# Editing a nanobody against the methyltransferase RsmD

This site asks a binder to handle several kinds of chemistry at once. A β-strand lies beside a helix, offering backbone groups for hydrogen bonds among hydrophobic side chains, while arginines, a lysine and a glutamate sit around them. Each binder side chain must repay the cost of displacing water from that mixed surface.

The target is the 16S rRNA (guanine(966)-N(2))-methyltransferase RsmD from Bacteroidota. All structures and changes in binding described here come from computation, and none is measured.

Target sequence: MRIISGQFRGKKINAPSNLPVRPTTDFAKEALFNVLNNHYDFDEISILDLFSGIGSISLEFASRGSKRIVSVDQDAGCVKFLSEMIQSMNLGEVNSIVRNDVFQFLNRNSFGNFEVIFADPPFVFEQTDYDKIIQLVKENDWLKPEGELVLEHSSHIQFDEHPHLLQTRKYGNVHFSFFDFES

Starting nanobody: QVQLQESGGGLVQTGGSLRLSCKASGRTSSIKIMAWSRQAPGKQREFVASIRLSFGDAYYSGSVKGRFTVSRDNAKETVYLQMNDLKPEDSAVYYCAALNTPILDLDEDTIVYWGRGTQVTVSS

In silico complex, binder last:
């Protein structure tokens, strides 16, 4: 994995092989950020990265100039790795980490709102787990009115009937579904 | 080479409020996060709240959610813990802590500096 653009373009994110991570391909990440770049100036938005893993998405936002990033993951090894990356890249002023279960984290909001919330849940999650993420983000006011929630999921997860779905972008087996709550 | 001084503890009735302060002095430039922990007699020390000094992002334990608020005044190098709706189980020595890590949830192994603590006693 590598950082695609910005201050740290080309930097490799090489985590120990024993970490429980699902790698997003460089292709899928580039495609995601092309979509986001059409909607946002990265230096003007705050980011919440749920199930952040080794921080591929968090560090990409930071490289592109985002000034406030909160990364949430329950795995201690992933949190330690990302903490070391943030410190070595001198990103401690813009990127903080919470080691917690994402559902517990979302159940009480002490951080305010974010323009972009990204979630790449474990592949074992079922439809009801994805629906719960959407519900908690809405009910506890995690998303700004003009913000977007982005869920990364496989093709067996479907949101076609969801009242808040804006679009789904498909890149092979990697899908990104976008939500807002302006209804 | 960082000193932390807590103040504002005392005796308060159930349902009452207190505001704790923690002033940092010395070589404070490396501190990224300040936090509050507490220890009741016979119990393990437990995390209460933390705040990132750069943005004021705050994280709270479940036991204090909605009742406690952590805040900072960077010009005074001071953090505060506003404690409302106090209960007898909140009685403890409250410790200020300082960390140079981006991680908001406390881990005793990541704590760099501790204050001496201030007693909070909530009467029934």
């Amino acid at each position: 994995m590598r950082i695609i653009s910005g201050q740290f373009r080309g930097k490799k994110i090489n985590a120990p092989s024993n970490l429980p991570v699902r790698p997003t391909t460089d292709f899928a990440k580039e495609a995601l950020f092309n979509v986001l770049n059409n909607h946002y100036d990265f230096d003007e938005i705050s980011i919440l990265d749920l199930f952040s893993g080794i921080g591929s998405i968090s560090l990409e936002f930071a490289s592109r100039g985002s000034k406030r990033i909160v990364s949430v993951d329950q795995d201690a090894g992933c949190v330690k790795f990302l903490s070391e990356m943030i410190q070595s890249m001198n990103l401690g002023e813009v990127n903080s980490i919470v080691r917690n279960d994402v559902f517990q984290f979302l159940n009480r909001n002490s951080f305010g709102n974010f323009e972009v919330i990204f979630a790449d849940p474990p592949f074992v999650f079922e439809q009801t787990d994805y629906d719960k993420i959407i519900q908690l983000v809405k009910e506890n006011d995690w998303l700004k009115p003009e913000g977007e929630l982005v869920l990364e999921h496989s093709s067996h997860i479907q949101f076609d009937e969801h009242p808040h779905l804006l679009q789904t972008r498909k890149y092979g087996n990697v899908h990104f579904s976008f939500f807002d709550f302006e209804s | 080479q960082v000193q932390l001084q807590e103040s504002g503890g005392g005796l308060v009735q159930t349902g009452g409020s207190l505001r704790l302060s923690c002033k940092a002095s010395g070589r404070t430039s490396s501190i990224k996060i300040m936090a509050w922990s507490r220890q009741a007699p016979g119990k393990q020390r437990e995390f209460v709240a933390s705040i990132r000094l750069s943005f004021g992002d705050a994280y709270y334990s479940g036991s204090v959610k909605g009742r406690f608020t952590v805040s900072r005044d960077n010009a005074k190098e001071t953090v505060y813990l506003q404690m409302n709706d106090l209960k007898p189980e909140d009685s403890a020595v409250y410790y200020c802590a300082a960390l140079n890590t981006p991680i908001l949830d406390l881990d005793e192994d990541t704590i760099v500096y501790w204050g001496r603590g201030t007693q909070v006693t909530v009467s029934s």

Numbering is sequential along each chain and follows no antibody scheme. At the start, the binder's CDR3 runs along the target's strand at I97 and touches the helix from V79 to Q87. CDR2 spreads from the target's K67 and R68 to S110 and F111, and CDR1 reaches E93. Each mutant is built from and compared with the working design, the best one so far.

## D105P

Provided D105P is present, the binder's hold on the target is predicted to loosen sharply. In CDR3, D105 rests against the target's R99 and forms a salt bridge with it. Proline removes both the charge and a backbone NH, and the mutant has no reliable placement on the target. Either loss could matter, and D105 stays.

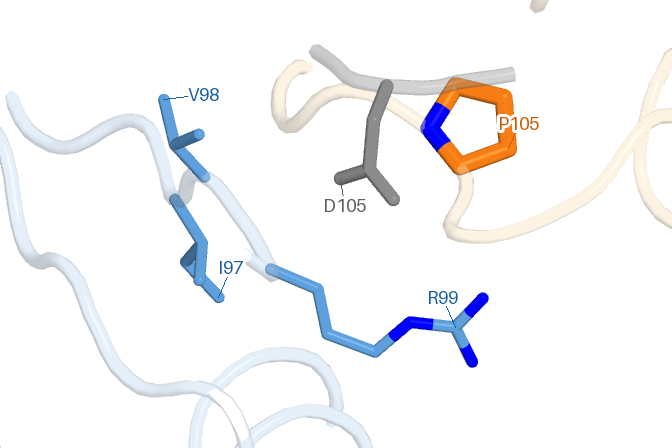
D105P laid onto the earlier design's pose near target I97, V98 and R99, with the old side chain gray, the new one orange and target residues blue. Throughout, dashed lines are the polar contacts of just the one model drawn; some don't hold up in repeat predictions, and the text doesn't count them.

## I103T

Predicted affinity for the target after I103T: reduced. I103 in CDR3 fits against the target's V79, S83 and I97, where helix meets strand, while threonine only grazes them. A shorter, more polar side chain probably leaves this largely hydrophobic patch underfilled. The edit is dropped.

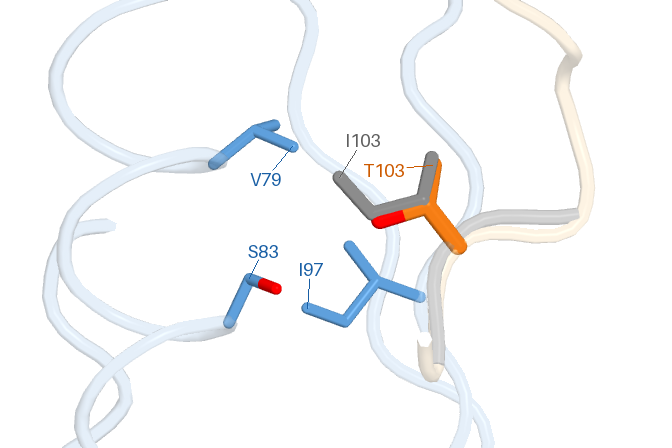
I103T beside the target's V79, S83 and I97.

## I111P

I111P is predicted to strengthen binding. Neither residue at this CDR3 position makes lasting contact with the target. The only new encounter puts the binder's K65 near the target's R108, a pairing of like charges, so the contacts do not explain the gain. Proline may help set the loop's shape. This mutant becomes the working design.

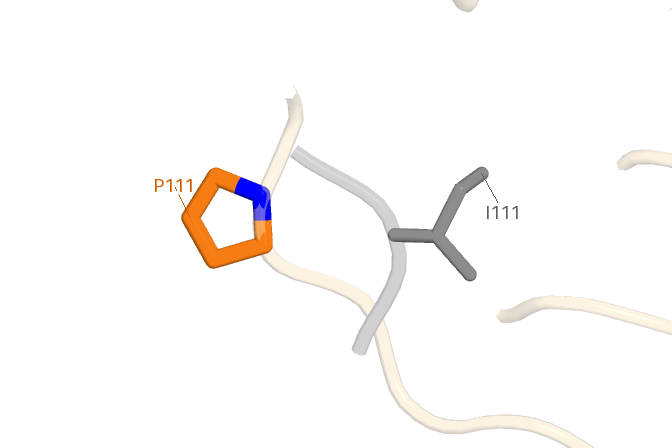
I111P, with no target residue near enough to draw.

## F55M and T101Q

The modelled grip of the F55M, T101Q mutant loosens greatly. F55 in CDR2 lies on the target's K67 and R68, whose long side chains suit an aromatic face, and T101 in CDR3 hydrogen-bonds to the target's S83. With two more flexible residues in their place, no dependable complex emerges. The loss cannot be assigned to either edit, and both are discarded.

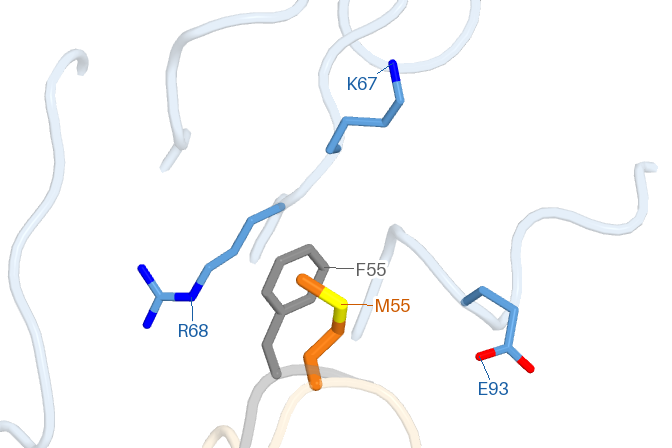
F55M beside the target's K67, R68 and E93.

## K32L and I103M

For the mutant with K32L and I103M, predicted target binding is enhanced. In CDR1, K32 gives up a salt bridge to the target's E93, and leucine settles against G92 and E93 instead. M103 covers the same V79, S83 and I97 as isoleucine, while the binder's Y59 loses contact with the target's F111.

An exposed salt bridge often gains little over leaving both charges in water, which may make the trade affordable. This mutant does not separate the two edits, and both are carried forward.

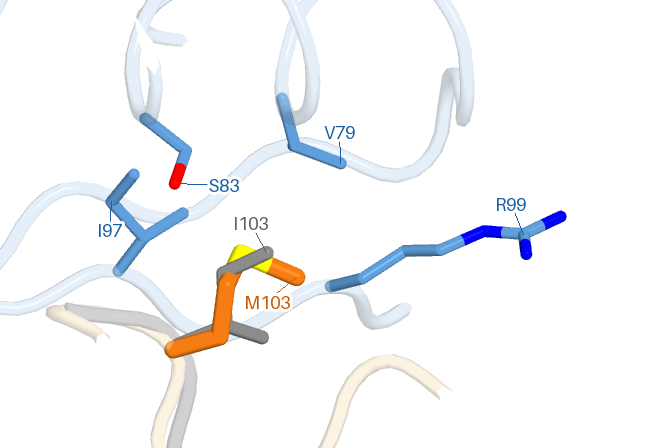
I103M among the target's V79, S83, I97 and R99.

## P102L

The P102L mutant is predicted to be much the weaker binder. P102 in CDR3 nestles against the target's S83, I86, Q87 and I97 and makes a backbone-to-backbone hydrogen bond with I97. With leucine, the binding arrangement is uncertain. The compact ring probably both fits the helix and holds the backbone ready for that bond. P102 stays.

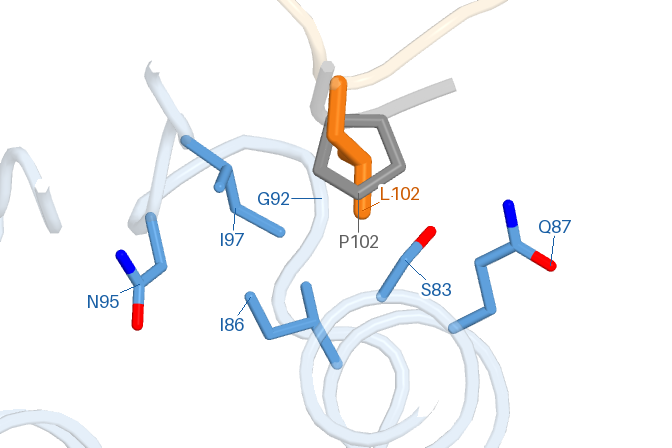
P102L near the target's S83, I86, Q87 and I97.

## L104K

With L104K, the binder's hold is expected to slacken severely. L104 in CDR3 also pairs its backbone with the target's I97, and its side chain lies on S96, V98 and F111. The lysine mutant finds no convincing position. Pressing a charge against this mostly nonpolar surface is a likely cause, and leucine is retained.

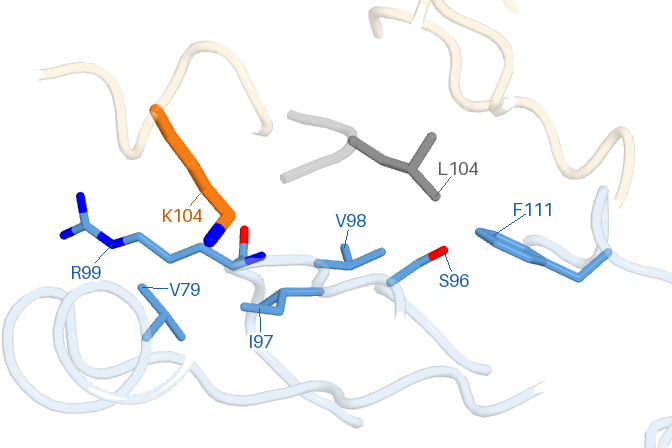
L104K laid onto the earlier design's pose, with target S96, I97, V98 and F111 nearby.

## T101V

Computed affinity after T101V: improved. In the working design, T101 now only brushes the target's S83 and Q87. Valine, similar in shape but with a methyl for the hydroxyl, sits firmly against Q87. Elsewhere, the binder's Y59 regains the target's F111, while L32 loses E93 and P102 loses its packing on I97 but keeps the hydrogen bond.

Replacing a hydroxyl that has no firm partner plausibly lowers the cost of shedding water. V101 joins the working design.

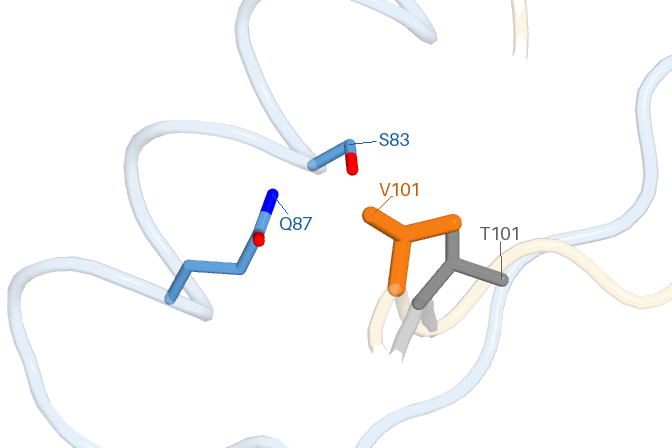
T101V beside the target's S83 and Q87.

## D57E and P102F

Together, D57E and P102F are predicted to weaken binding greatly. D57 in CDR2 forms a salt bridge with the target's R68 and touches F111; glutamate keeps the charge but lengthens its reach. Phenylalanine puts a large ring where P102 meets the helix and bonds to I97. The resulting complex cannot be placed with confidence. P102L makes the proline's loss a suspect, but D57E is not tested alone. Neither edit is kept.

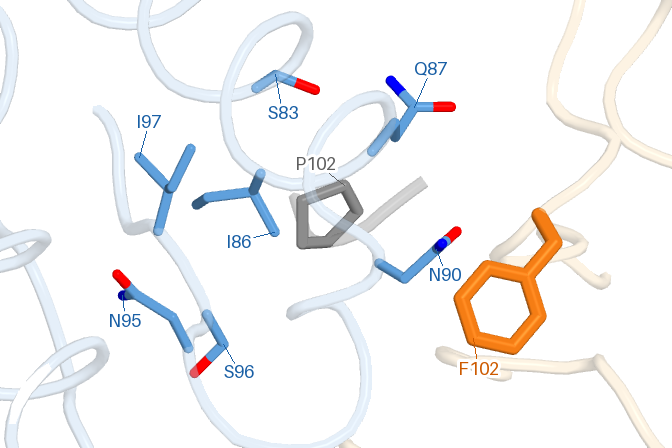
P102F laid onto the earlier design's pose near target S83, I86, Q87 and I97.

## M103I

The predicted grip of the M103I mutant neither tightens nor loosens appreciably. M103 here touches the target's V79 and I97, and isoleucine adds S83. Both sizeable hydrophobic residues appear to serve, unlike threonine. By inference, the earlier joint gain owes more to K32L, although the background has since changed. M103 remains.

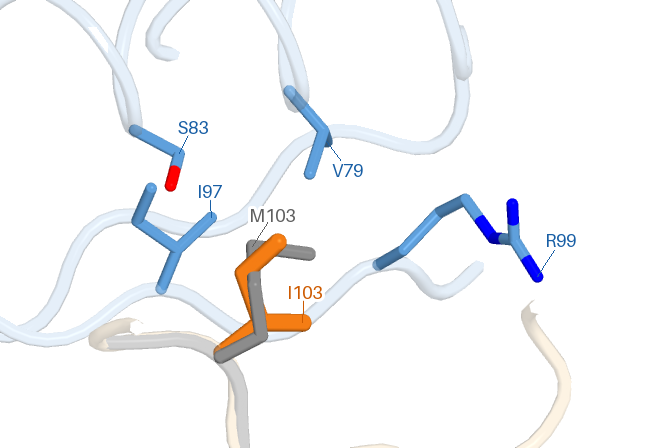
M103I among the target's V79, S83, I97 and R99.

## D107A

In mutant D107A, computed binding is essentially preserved. D107 in CDR3 only skims the target's R99, and alanine makes no persistent contact. This second acid near R99 seems to contribute little in this design. With nothing gained, D107 stays.

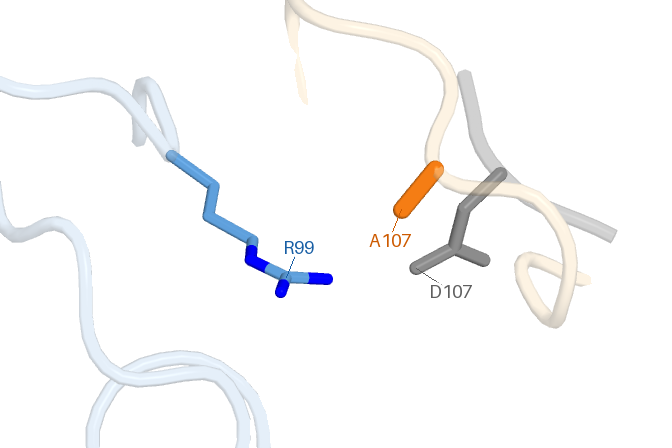
D107A near the target's R99.

## R52I and V112A

The mutant carrying R52I and V112A is predicted to be the stronger binder. R52 in CDR2 hydrogen-bonds to the backbone of the target's G92 and E93 and lies against E93 and S96. Isoleucine keeps only the S96 contact, but the binder's F55 now reaches the target's V94, and its Y59 reaches F105. Position 112 in CDR3 has no regular target contact with either residue.

A smaller, uncharged residue at 52 may let CDR2 seat its aromatic rings better, though V112A could contribute indirectly. Both edits enter the working design.

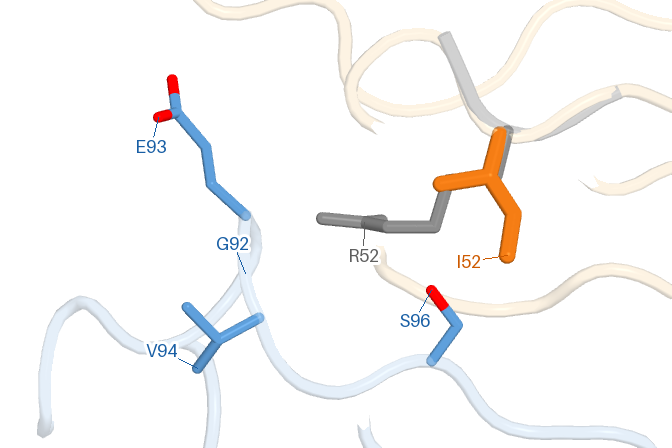
R52I beside the target's G92, E93, V94 and S96.

## D105P

When D105P is made in this newer background, the predicted hold loosens. D105 now hydrogen-bonds to the backbone of the target's R99 and leans on that residue, which proline scarcely reaches. The binder's M103 also loses the target's S83 and I97, and F55 loses K67, although S54 gains packing on E93. Aspartate's value thus seems to extend beyond a salt bridge to positioning the loop. It is retained.

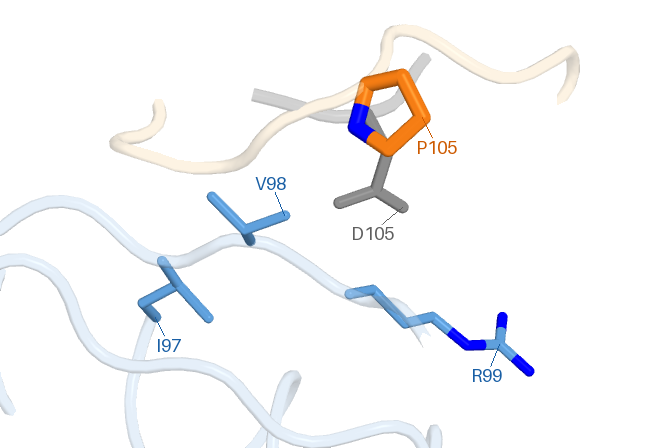
D105P beside the target's I97, V98 and R99.

## M103I and E108P

Predicted affinity after M103I and E108P: about the same. I103 covers the target's V79, S83 and I97 just as methionine does. The binder's position 108, in CDR3, holds no steady contact as either glutamate or proline. Its S54 adds packing on the target's E93, without evident benefit. The working design is unchanged.

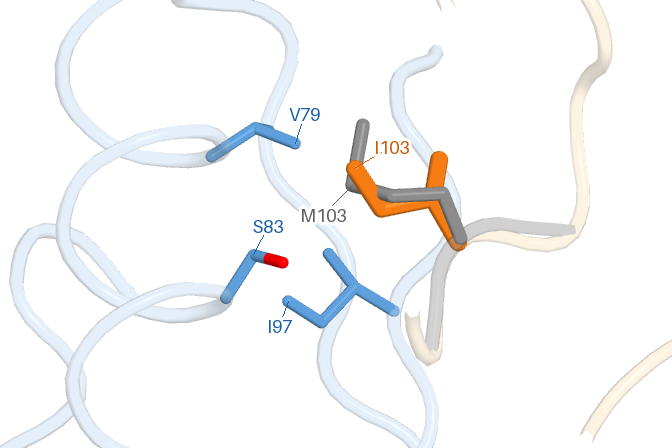
M103I beside the target's V79, S83 and I97.

## S30G and M103I

S30G with M103I is predicted to leave binding roughly unchanged. Position 30 in CDR1 engages the target as neither serine nor glycine. I103 keeps the target's V79 and S83 but lets go of I97, and the binder's S54 again rests on E93. These shifts appear minor or offsetting, and neither edit is adopted.

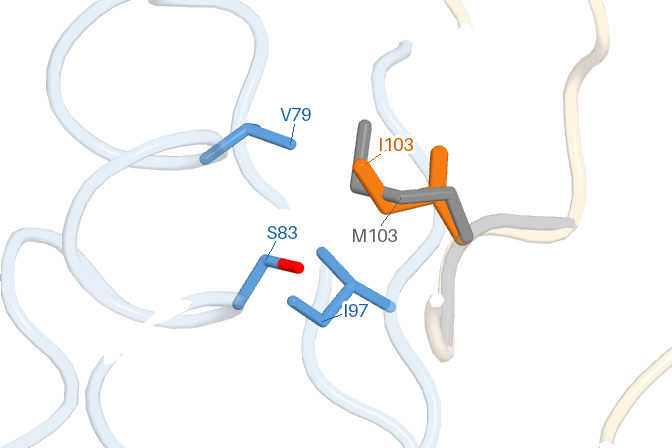
M103I near the target's V79, S83 and I97.

## N100R and M103I

The modelled grip of the N100R, M103I mutant stays about level. The binder's position 100, in CDR3, makes only glancing contact with the target's Q87 as asparagine or arginine, so the new charge probably remains in water. I103 retains the target's V79, S83 and I97, and the packing of S54 on E93 recurs. The working design stands.

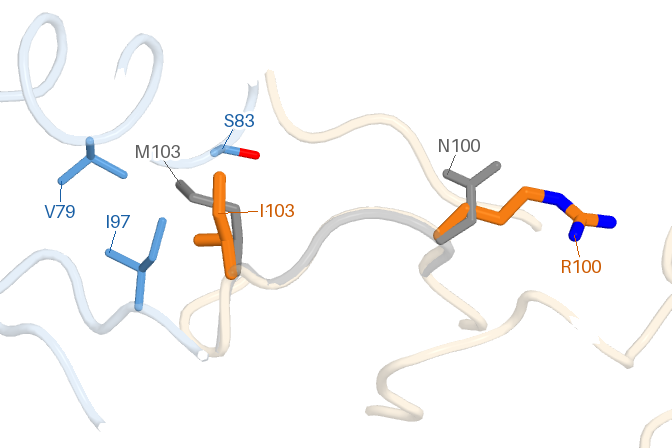
M103I and N100R, with the target's V79, S83 and I97.

## I52R and D105P

In the mutant with I52R and D105P, predicted binding is greatly diminished. Where I52 touches the target's S96, arginine restores hydrogen bonds to the G92 and E93 backbone and forms a salt bridge with E93. P105 lies on the target's V98 and R99 but lacks aspartate's hydrogen bond. The binder's S54 loses its own bond to E93, and both P102 and M103 lose the target's S83.

The drop exceeds that of D105P alone in the same working design. This suggests that arginine adds a cost despite its polar contacts, perhaps by displacing S54. Both edits are set aside.

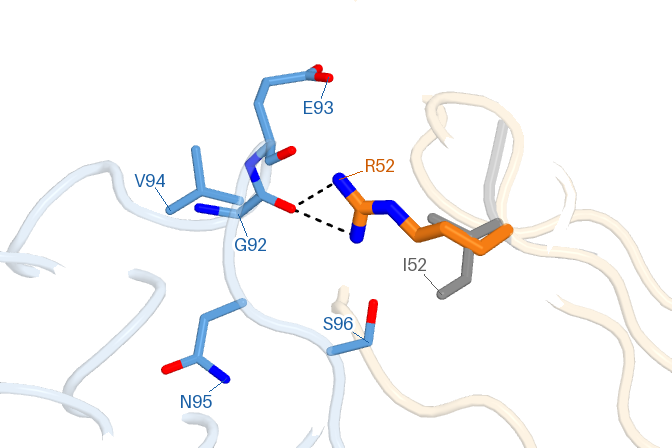
I52R beside the target's G92, E93, V94, N95 and S96.

## D105F

The D105F mutant is predicted to bind far more weakly. Phenylalanine hardly meets the target's R99 and cannot reproduce aspartate's hydrogen bond, while the binder's Y59 loses the target's F105. As with proline, a nonpolar residue seems poorly suited to this polar spot. D105 stays.

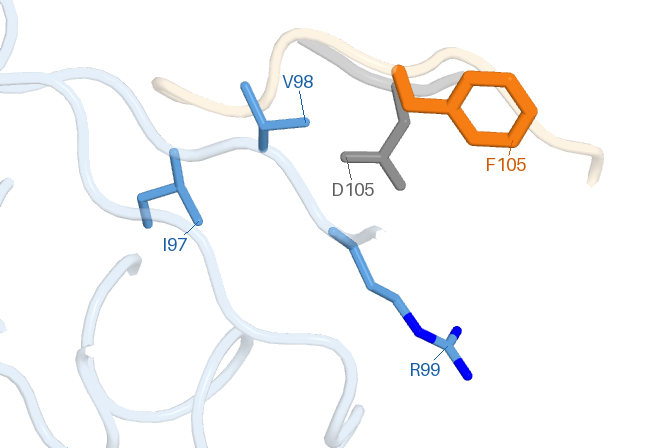
D105F beside the target's I97, V98 and R99.

## The resulting design

The best design overall carries K32L, R52I, T101V, I103M, I111P and V112A. It is predicted to bind far better than the starting nanobody, and its interface is modelled with confidence.

Final nanobody: QVQLQESGGGLVQTGGSLRLSCKASGRTSSILIMAWSRQAPGKQREFVASIILSFGDAYYSGSVKGRFTVSRDNAKETVYLQMNDLKPEDSAVYYCAALNVPMLDLDEDTPAYWGRGTQVTVSS

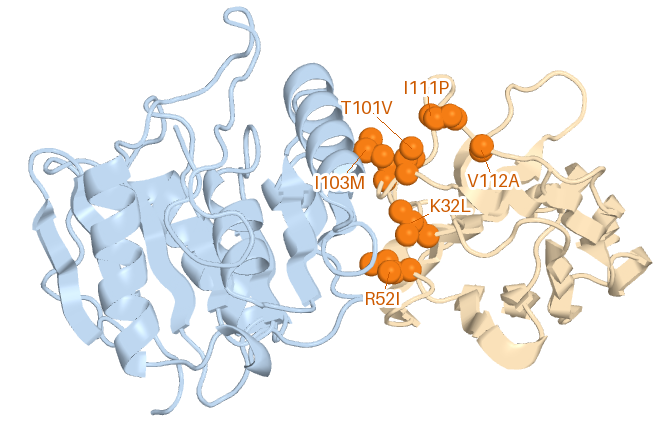
The whole final complex, with the target pale blue, the binder pale orange and side chains that differ from the start as orange spheres.

## What this target wants

The predictions favor a CDR3 whose backbone pairs with the target's I97 through binder positions 102 and 104. They favor proline at 102 against the helix, methionine or isoleucine at 103 beside V79, and leucine at 104 over V98 and F111. Valine suits 101, against Q87. Aspartate is preferred at 105, facing R99. D107 also forms a salt bridge with R99 in the final model, though removing it earlier makes little predicted difference.

Toward the target's G92–S96 stretch, the favored designs have leucine at 32 and isoleucine at 52 in place of positive charges, although both arrive in paired edits. They also keep the binder's S54 bonded to the E93 backbone, F55 on K67, R68 and V94, D57 paired with R68, and Y59 on V98, F105 and F111. None of those four is tested singly. Away from the contacts, proline at binder position 111 is favored, possibly for loop shape.

The predictions argue against bulkier residues at 102, a small polar residue at 103, lysine at 104, and proline or phenylalanine at 105. They also discourage restoring arginine at 52 merely to add polar contacts.